The surface this minibinder covers is a stretch of helices on a TIGR02444 family protein from Psychrosphaera. Nonpolar and aromatic side chains lie there among glutamines and a mixture of acidic and basic groups.

Target sequence: MTNLIEPAELWHFSITSYQQDELQNELLSWQNSYDGNVNMALFCLYCDDLSIQISDTELDLLHNQISVFSRKFTQTIRVSRETFKQQKAQIHKYEDIRHHLLEAELLFEQQEQSLLCDMMNRDAAEYQSNIAAPHNWARYQSLLKRSSES

Starting binder, 80 residues: MEEFREASKTMSNKELAVYIVEEMKKAGLSGLEMVDVMLKAADELGVSEDKLFDALDDYVSGRELRIIYALFLDRKENRR

Predicted complex (target, then binder):
Amino acid sequence: MTNLIEPAELWHFSITSYQQDELQNELLSWQNSYDGNVNMALFCLYCDDLSIQISDTELDLLHNQISVFSRKFTQTIRVSRETFKQQKAQIHKYEDIRHHLLEAELLFEQQEQSLLCDMMNRDAAEYQSNIAAPHNWARYQSLLKRSSES
Amino acid sequence: MEEFREASKTMSNKELAVYIVEEMKKAGLSGLEMVDVMLKAADELGVSEDKLFDALDDYVSGRELRIIYALFLDRKENRR
Repeated sequence: MTNLIEPAELWHFSITSYQQDELQNELLSWQNSYDGNVNMALFCLYCDDLSIQISDTELDLLHNQISVFSRKFTQTIRVSRETFKQQKAQIHKYEDIRHHLLEAELLFEQQEQSLLCDMMNRDAAEYQSNIAAPHNWARYQSLLKRSSES
Repeated sequence: MEEFREASKTMSNKELAVYIVEEMKKAGLSGLEMVDVMLKAADELGVSEDKLFDALDDYVSGRELRIIYALFLDRKENRR
């Protein structure tokens, strides 16, 4: 009804972003340097691209909800896959298991994007369209920096 | 691809997958370029996708492997 984002649109934006070396490097740096959630970054960047401004209250709520899911599922499976690799020589069905772990990780990432889109639909009043420079990505990073400085 | 086709005559599927990944590493290919080569190898030479990703996992970080896999699946879906 309003300026809703479908999960498939966000995923397509993510694929396009991964194809751009500068954006891919920025996203990897975000993950490596700050243990940051890549899906939250992509969501902010996509909203910036669409001239949609996310309220500070909503940014905080999104962050908290996505962080819980990611710690429980996405990060856990990724750590398992990385640990599993270290024992490759001792695993009879290594290729099959690695394949399924990688697929599951990707599905959890897609579920994170669905969660963000669902929260946007639920919290539509927290989003304002036609804002020429919303700076959601920069504002989110600043919000996290202020939190950590307490 | 002519180099890989010739190699396929004397290499097992696993050996060929490793060889392809090593050649991509020597050439310094981007993730998207690697995806294109891997799709071609699977389609034209029957190289196992799993063996290609297993070999690639030794070459790239786990976070990078995930990105390459996402690009691979997207490109594969769009190649009807």

All structures and binding effects here are computed rather than measured, and may be mistaken.

The binder initially meets the target mainly through its fourth and fifth helices. The fourth faces the target's Lys85, Lys88 and the segment from Tyr94 to His99, while the fifth lies against Tyr18, Leu28, Leu102 and Leu106. Substitutions are always in the binder, and each variant is made from and compared with the running best, at first the starting design.

When leucine 73 to alanine is applied, predicted contact with the target weakens sharply. Leu73, in the fifth helix, only grazes target Leu106, yet the variant has no reliable binding pose. So slight a contact does not explain the loss; the leucine may help support the binder's own structure.

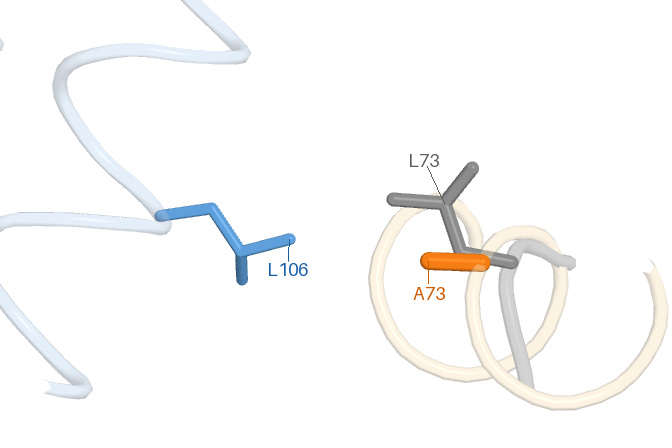
Leucine 73 to alanine near target Leu106, with the old side chain gray, the new one orange and target residues blue. Each close-up shows one of several predicted models, with close polar atoms joined by dashes; the description keeps to bonds found in a majority of the models.

Combining glycine 62 to valine, leucine 73 to tyrosine and aspartate 74 to asparagine is expected to weaken binding greatly. In the running best, the backbone of Gly62 hydrogen-bonds to target Arg81, and Asp74 rests on target Ile15. No dependable pose emerges, and the three effects cannot be separated.

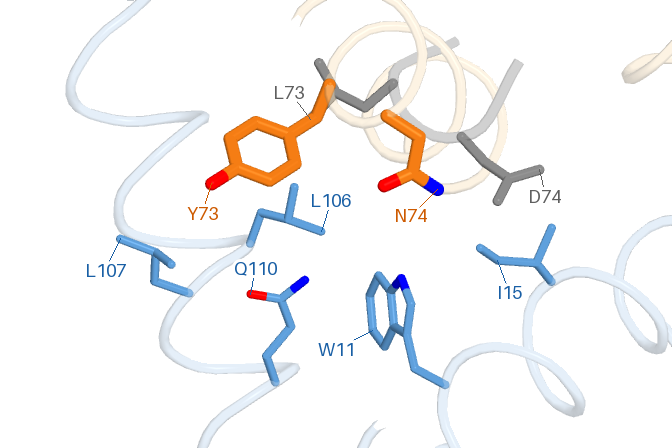
Leucine 73 to tyrosine and aspartate 74 to asparagine, with target Trp11, Ile15 and Leu106.

Carrying phenylalanine 53 to leucine, arginine 66 to lysine and isoleucine 67 to valine, the binder forms a weaker predicted interaction than the running best. Arg66 hydrogen-bonds to target Tyr18 and Gln31 and pairs with Glu105 and Glu109; lysine, with fewer hydrogen-bond donors, keeps only the Glu109 salt bridge among these bonds. The shorter Val67 no longer reaches target Leu28, while position 53 remains marginal.

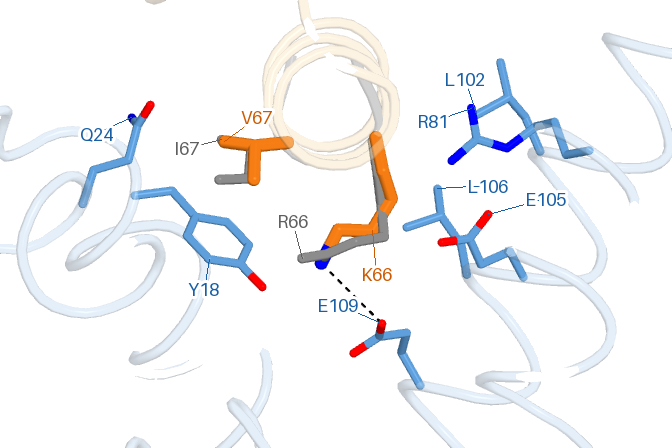
Arginine 66 to lysine and isoleucine 67 to valine, with target Tyr18, Gln24, Glu105 and Glu109.

Together, lysine 51 to tyrosine, arginine 66 to tyrosine and aspartate 74 to valine are predicted to weaken binding. Tyr51 gives up a salt bridge to target Glu95. Tyr66 lies against target Leu106 and Glu109 without the arginine's salt bridges or hydrogen bonds, and Val74 still touches target Ile15. Removing two positive charges from beside glutamates is a plausible cause.

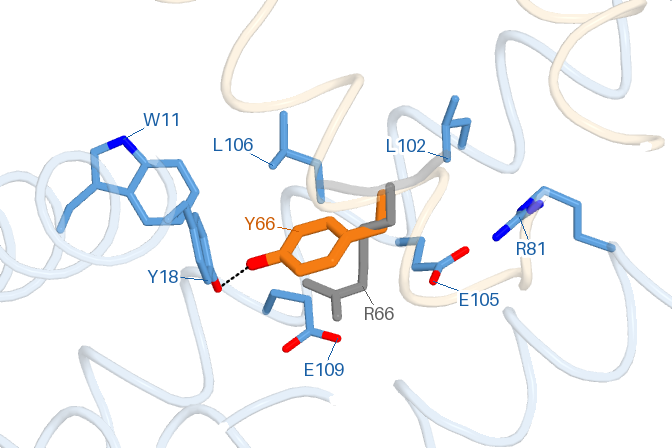
Arginine 66 to tyrosine, with target Tyr18, Glu105, Leu106 and Glu109.

Engineered into the running best, aspartate 54 to tyrosine loosens modelled binding. Asp54, in the fourth helix, bridges target Lys88 and Arg98. The neutral ring packs against Lys88, Tyr94 and Glu95 but replaces neither salt bridge, and binder Asp50 also loses its hold on Arg98. Although binder Asp57 picks up that arginine, the site appears to prefer charge to bulk.

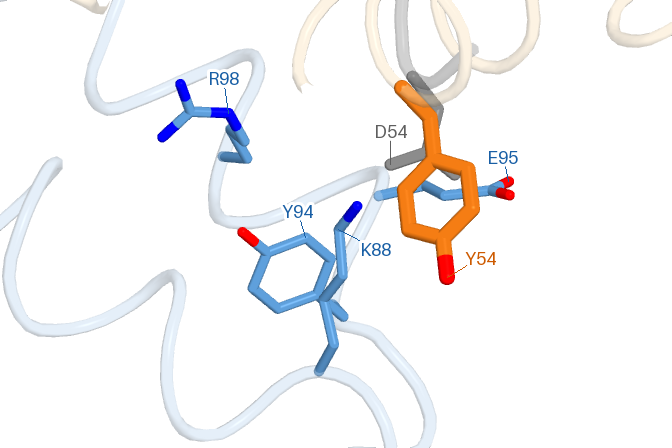
Aspartate 54 to tyrosine, with target Lys88, Tyr94, Glu95 and Arg98.

When aspartate 50 to serine, lysine 51 to arginine and arginine 63 to alanine are applied, contact with the target should strengthen. Asp50 pairs with target Arg98 but sits close to the like-charged Asp96, to which serine instead hydrogen-bonds. Ala63 surrenders hydrogen bonds to target Gln31 and Asn32 and a salt bridge to Asp35, but removes a positive charge from beside Arg78. Arg51 only brushes target Glu95, and binder Asp57 takes over Arg98. Relief of two repulsions may outweigh the lost bonds. All three substitutions are carried forward.

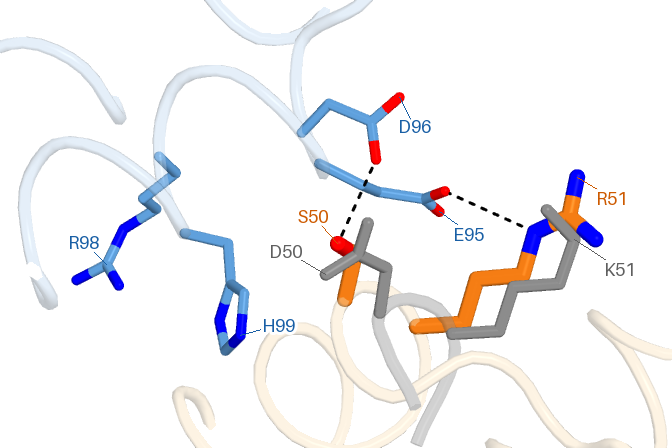
Aspartate 50 to serine and lysine 51 to arginine, with target Glu95, Asp96, Arg98 and His99.

Glutamate 64 to tyrosine is expected to leave binding about as it is. The ring keeps the glutamate's contact with target Leu28 and adds Gln24, while binder Asp57 loses its packing on Lys85. The position seems tolerant, and the glutamate stays.

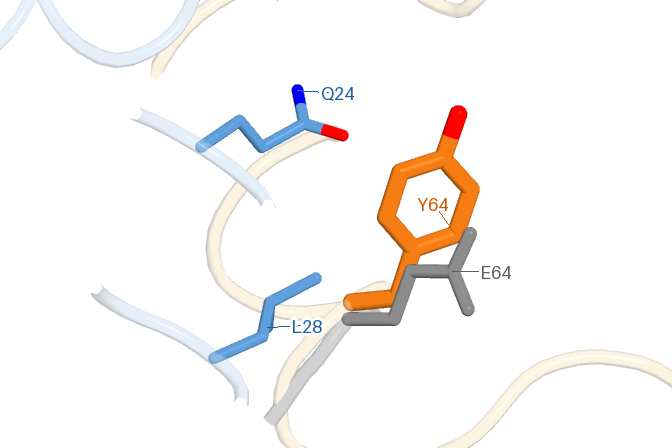
Glutamate 64 to tyrosine, with target Gln24 and Leu28.

With glutamate 49 to serine, aspartate 57 to isoleucine, leucine 65 to lysine and leucine 73 to aspartate, the binder's predicted interaction is far weaker than that of the running best. No credible pose is found. Glu49 scarcely meets the target, but Asp57 bridges its Lys85 and Arg98, and Leu65 rests on its Leu102. Losing those salt bridges, charging a nonpolar contact or replacing Leu73 could each contribute.

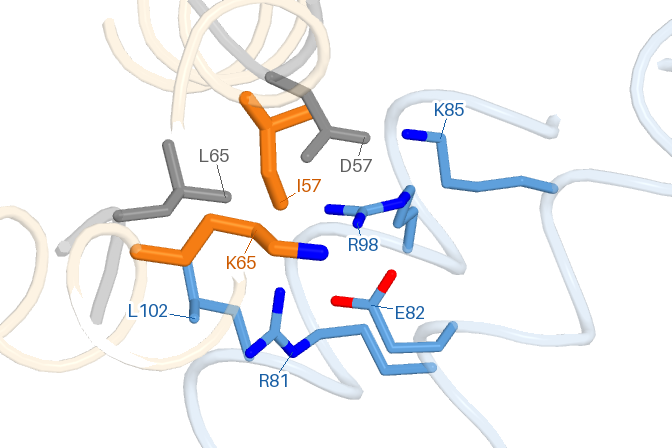
Leucine 65 to lysine and aspartate 57 to isoleucine, with the variant laid onto the earlier pose beside target Lys85, Arg98 and Leu102.

As a set, lysine 14 to arginine, valine 37 to threonine, glycine 62 to aspartate and tyrosine 69 to phenylalanine improve predicted binding. Arg14, in the second helix, forms a salt bridge with target Glu95, which the lysine hardly reached. Asp62 replaces a backbone hydrogen bond to target Arg81 with a salt bridge, though it lies near Glu105. Phe69 keeps the tyrosine's packing on target His99, Leu102, Glu103 and Leu106, and position 37 makes no lasting contact. The new charge pairs are a likely source of the gain, and all four substitutions join the running best.

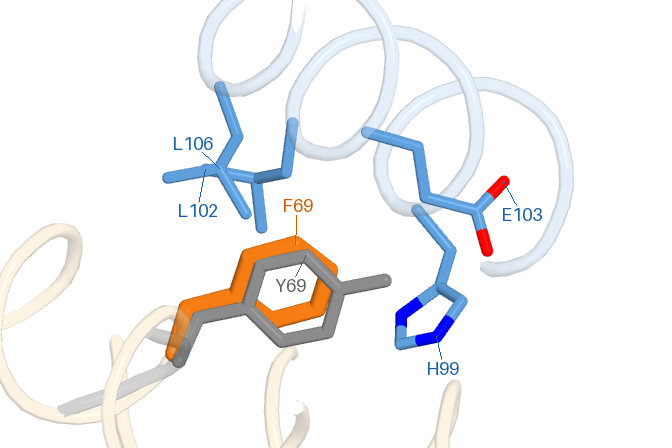
Tyrosine 69 to phenylalanine, with target His99, Leu102, Glu103 and Leu106.

Introduced into the running best, serine 50 to valine, phenylalanine 53 to leucine and phenylalanine 69 to glutamine greatly loosen modelled binding. Val50 cannot hydrogen-bond to target Asp96, and Leu53 only skims the His99 on which the phenylalanine rested. Gln69 bonds to the backbone of target Leu102 but loses His99 and Glu103. Flat aromatic rings probably cover this patch better.

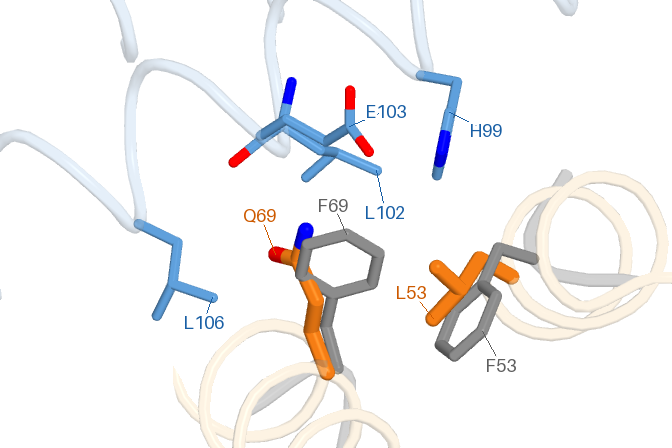
Phenylalanine 69 to glutamine and phenylalanine 53 to leucine, with target His99, Leu102, Glu103 and Leu106.

When alanine 63 to glutamine, glutamate 64 to tryptophan and isoleucine 67 to serine are applied, contact with the target should weaken markedly. Gln63 and Ser67 both hydrogen-bond to target Gln24, which Trp64 merely grazes, but position 67 loses target Leu28. The binder shifts, breaking the contacts of its Arg14 with Glu95 and its Leu65 with Leu102. The new hydrogen bonds apparently do not compensate.

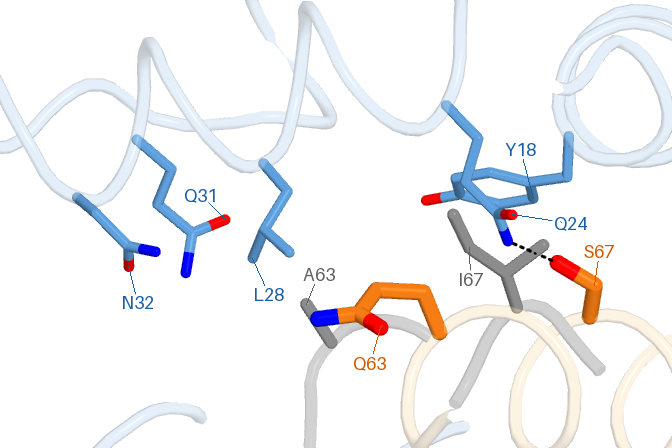
Isoleucine 67 to serine and alanine 63 to glutamine, with target Tyr18, Gln24 and Leu28.

Serine 50 to phenylalanine is expected to weaken binding. The ring lies against target Glu95, Asp96 and His99 but forfeits the hydrogen bond to Asp96, and binder Asp54 loses target Tyr94. This lone change suggests that a small hydroxyl suits the acidic spot better than a large hydrophobic group.

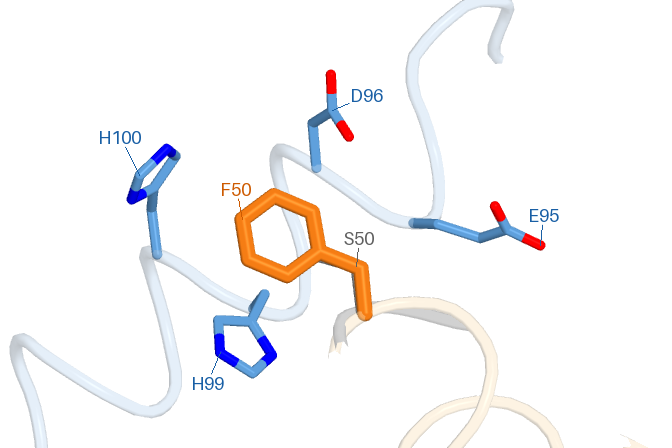
Serine 50 to phenylalanine, with target Glu95, Asp96 and His99.

Carrying serine 50 to histidine, arginine 51 to lysine, aspartate 54 to methionine and phenylalanine 69 to isoleucine, the binder forms a much weaker predicted interaction than the running best. His50 hydrogen-bonds to target Asp96, His100 and Glu103, but in a displaced pose. Positions 14 and 51 lose their salt bridges to target Glu95, Met54 cannot pair with Lys88, and Ile69 misses His99. Binder Asp62 finds Lys85 and Arg98, seemingly too little to make up the difference.

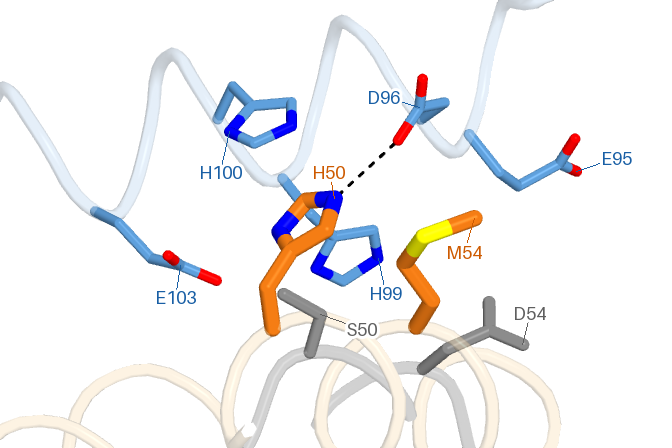
Serine 50 to histidine and aspartate 54 to methionine, with the old binder laid onto the new pose beside target Glu95, Asp96, His99 and His100.

Serine 61 to phenylalanine greatly weakens predicted binding. The serine, in the loop before the fifth helix, lightly touches target Asn32, and the variant yields no trustworthy pose. A bulky ring may crowd the interface or distort the turn.

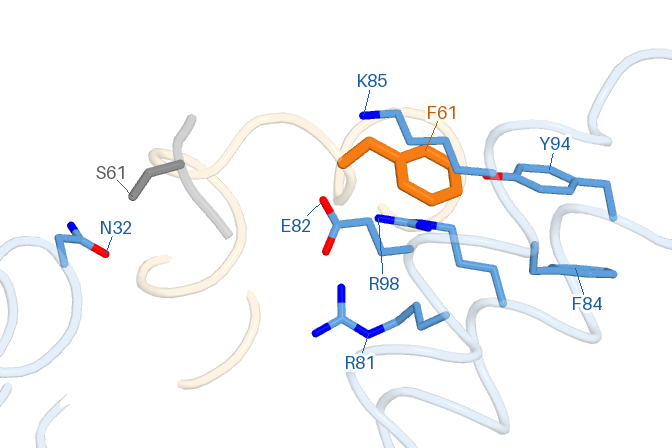
Serine 61 to phenylalanine, with the variant laid onto the earlier pose beside target Asn32, Arg81, Phe84 and Lys85.

Engineered into the running best, phenylalanine 4 to tyrosine tightens modelled binding. Neither side chain, in the first helix, makes steady contact with the target, and elsewhere binder Arg66 merely loses packing on Glu105. The contacts do not account for the gain. Tyr4 is retained.

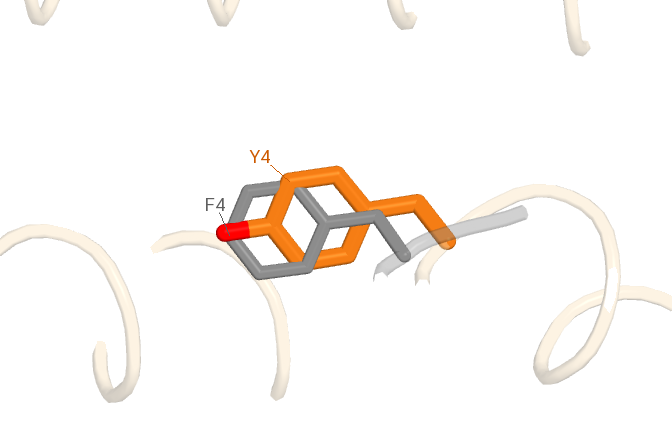
Phenylalanine 4 to tyrosine, with no target residue close enough to be drawn.

When arginine 14 to glutamate, leucine 32 to phenylalanine and phenylalanine 69 to tyrosine are applied, contact with the target should weaken. Charge reversal at position 14 removes the salt bridge to target Glu95, and Phe32, in the third helix, lacks the leucine's contact with target Gln19. Tyr69 keeps its packing and adds a hydrogen bond to target Glu103, so the other two substitutions are the likelier causes.

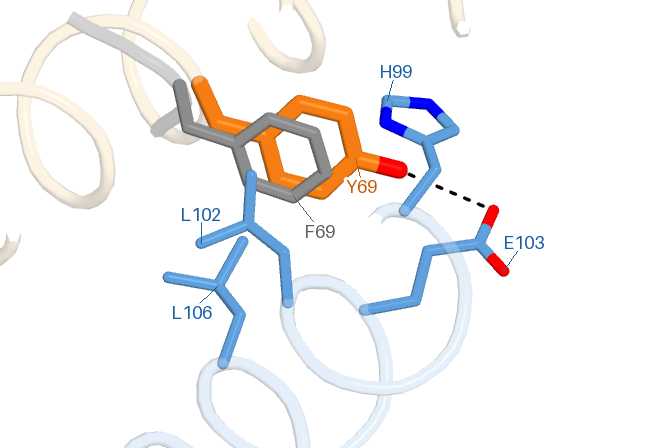
Phenylalanine 69 to tyrosine, with target His99, Leu102, Glu103 and Leu106.

The combination of serine 50 to valine, isoleucine 67 to alanine and alanine 70 to serine is expected to weaken binding. Val50 again lacks the bond to target Asp96. Ala67 keeps target Tyr18 but loses Gln24 and Leu28, while Ser70 gives up the alanine's packing on Trp11 and Tyr18. Thinner nonpolar coverage probably adds to the cost.

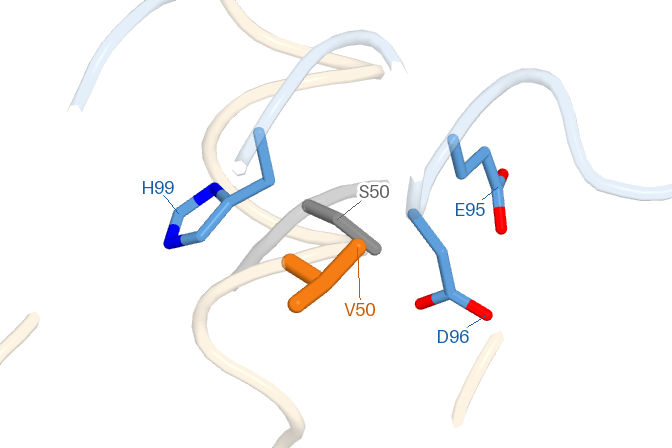
Serine 50 to valine, with target Glu95, Asp96 and His99.

The best design overall is the variant that introduces Tyr4, inheriting Arg14, Thr37, Ser50, Arg51, Asp62, Ala63 and Phe69. Its interface is modelled with confidence, and it is predicted to bind far better than the starting design.

Final sequence: MEEYREASKTMSNRELAVYIVEEMKKAGLSGLEMVDTMLKAADELGVSESRLFDALDDYVSDAELRIIFALFLDRKENRR

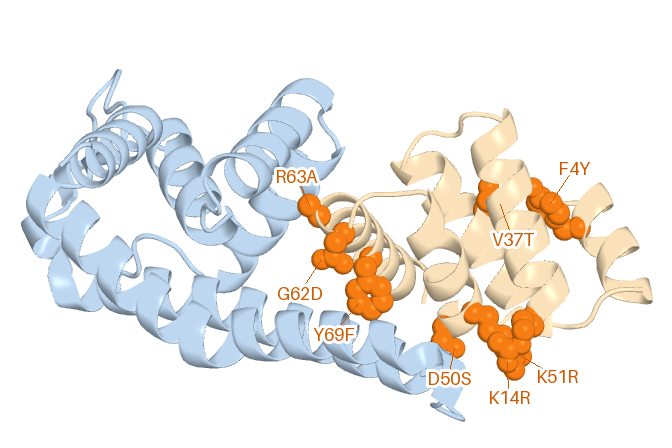
The whole final complex, with the target pale blue, the binder pale orange and side chains that differ from the start as orange spheres.

For this target, the predictions favor nonpolar packing along the fifth helix, flanked by matched charges, though much of the evidence comes from combined substitutions. Binder Ile67, Ala70 and Leu71 cover the region around target Tyr18, and an aromatic ring at 69 covers His99, Leu102 and Leu106, with Phe53 also on His99. Acidic side chains suit position 54 opposite target Lys88, 57 opposite Lys85 and Arg98, and 62 opposite Arg81. Arginine suits position 14 beside target Glu95 and 66 beside Gln31 and Glu105. Serine is favored at 50, facing target Asp96, and alanine fits at 63.

The predictions disfavor shrinking Ile67, trading salt bridges for neutral bulk, and placing large side chains at 50 or 61. They also favor keeping Leu73 and Tyr4, which matter more than their scant contact with the target suggests.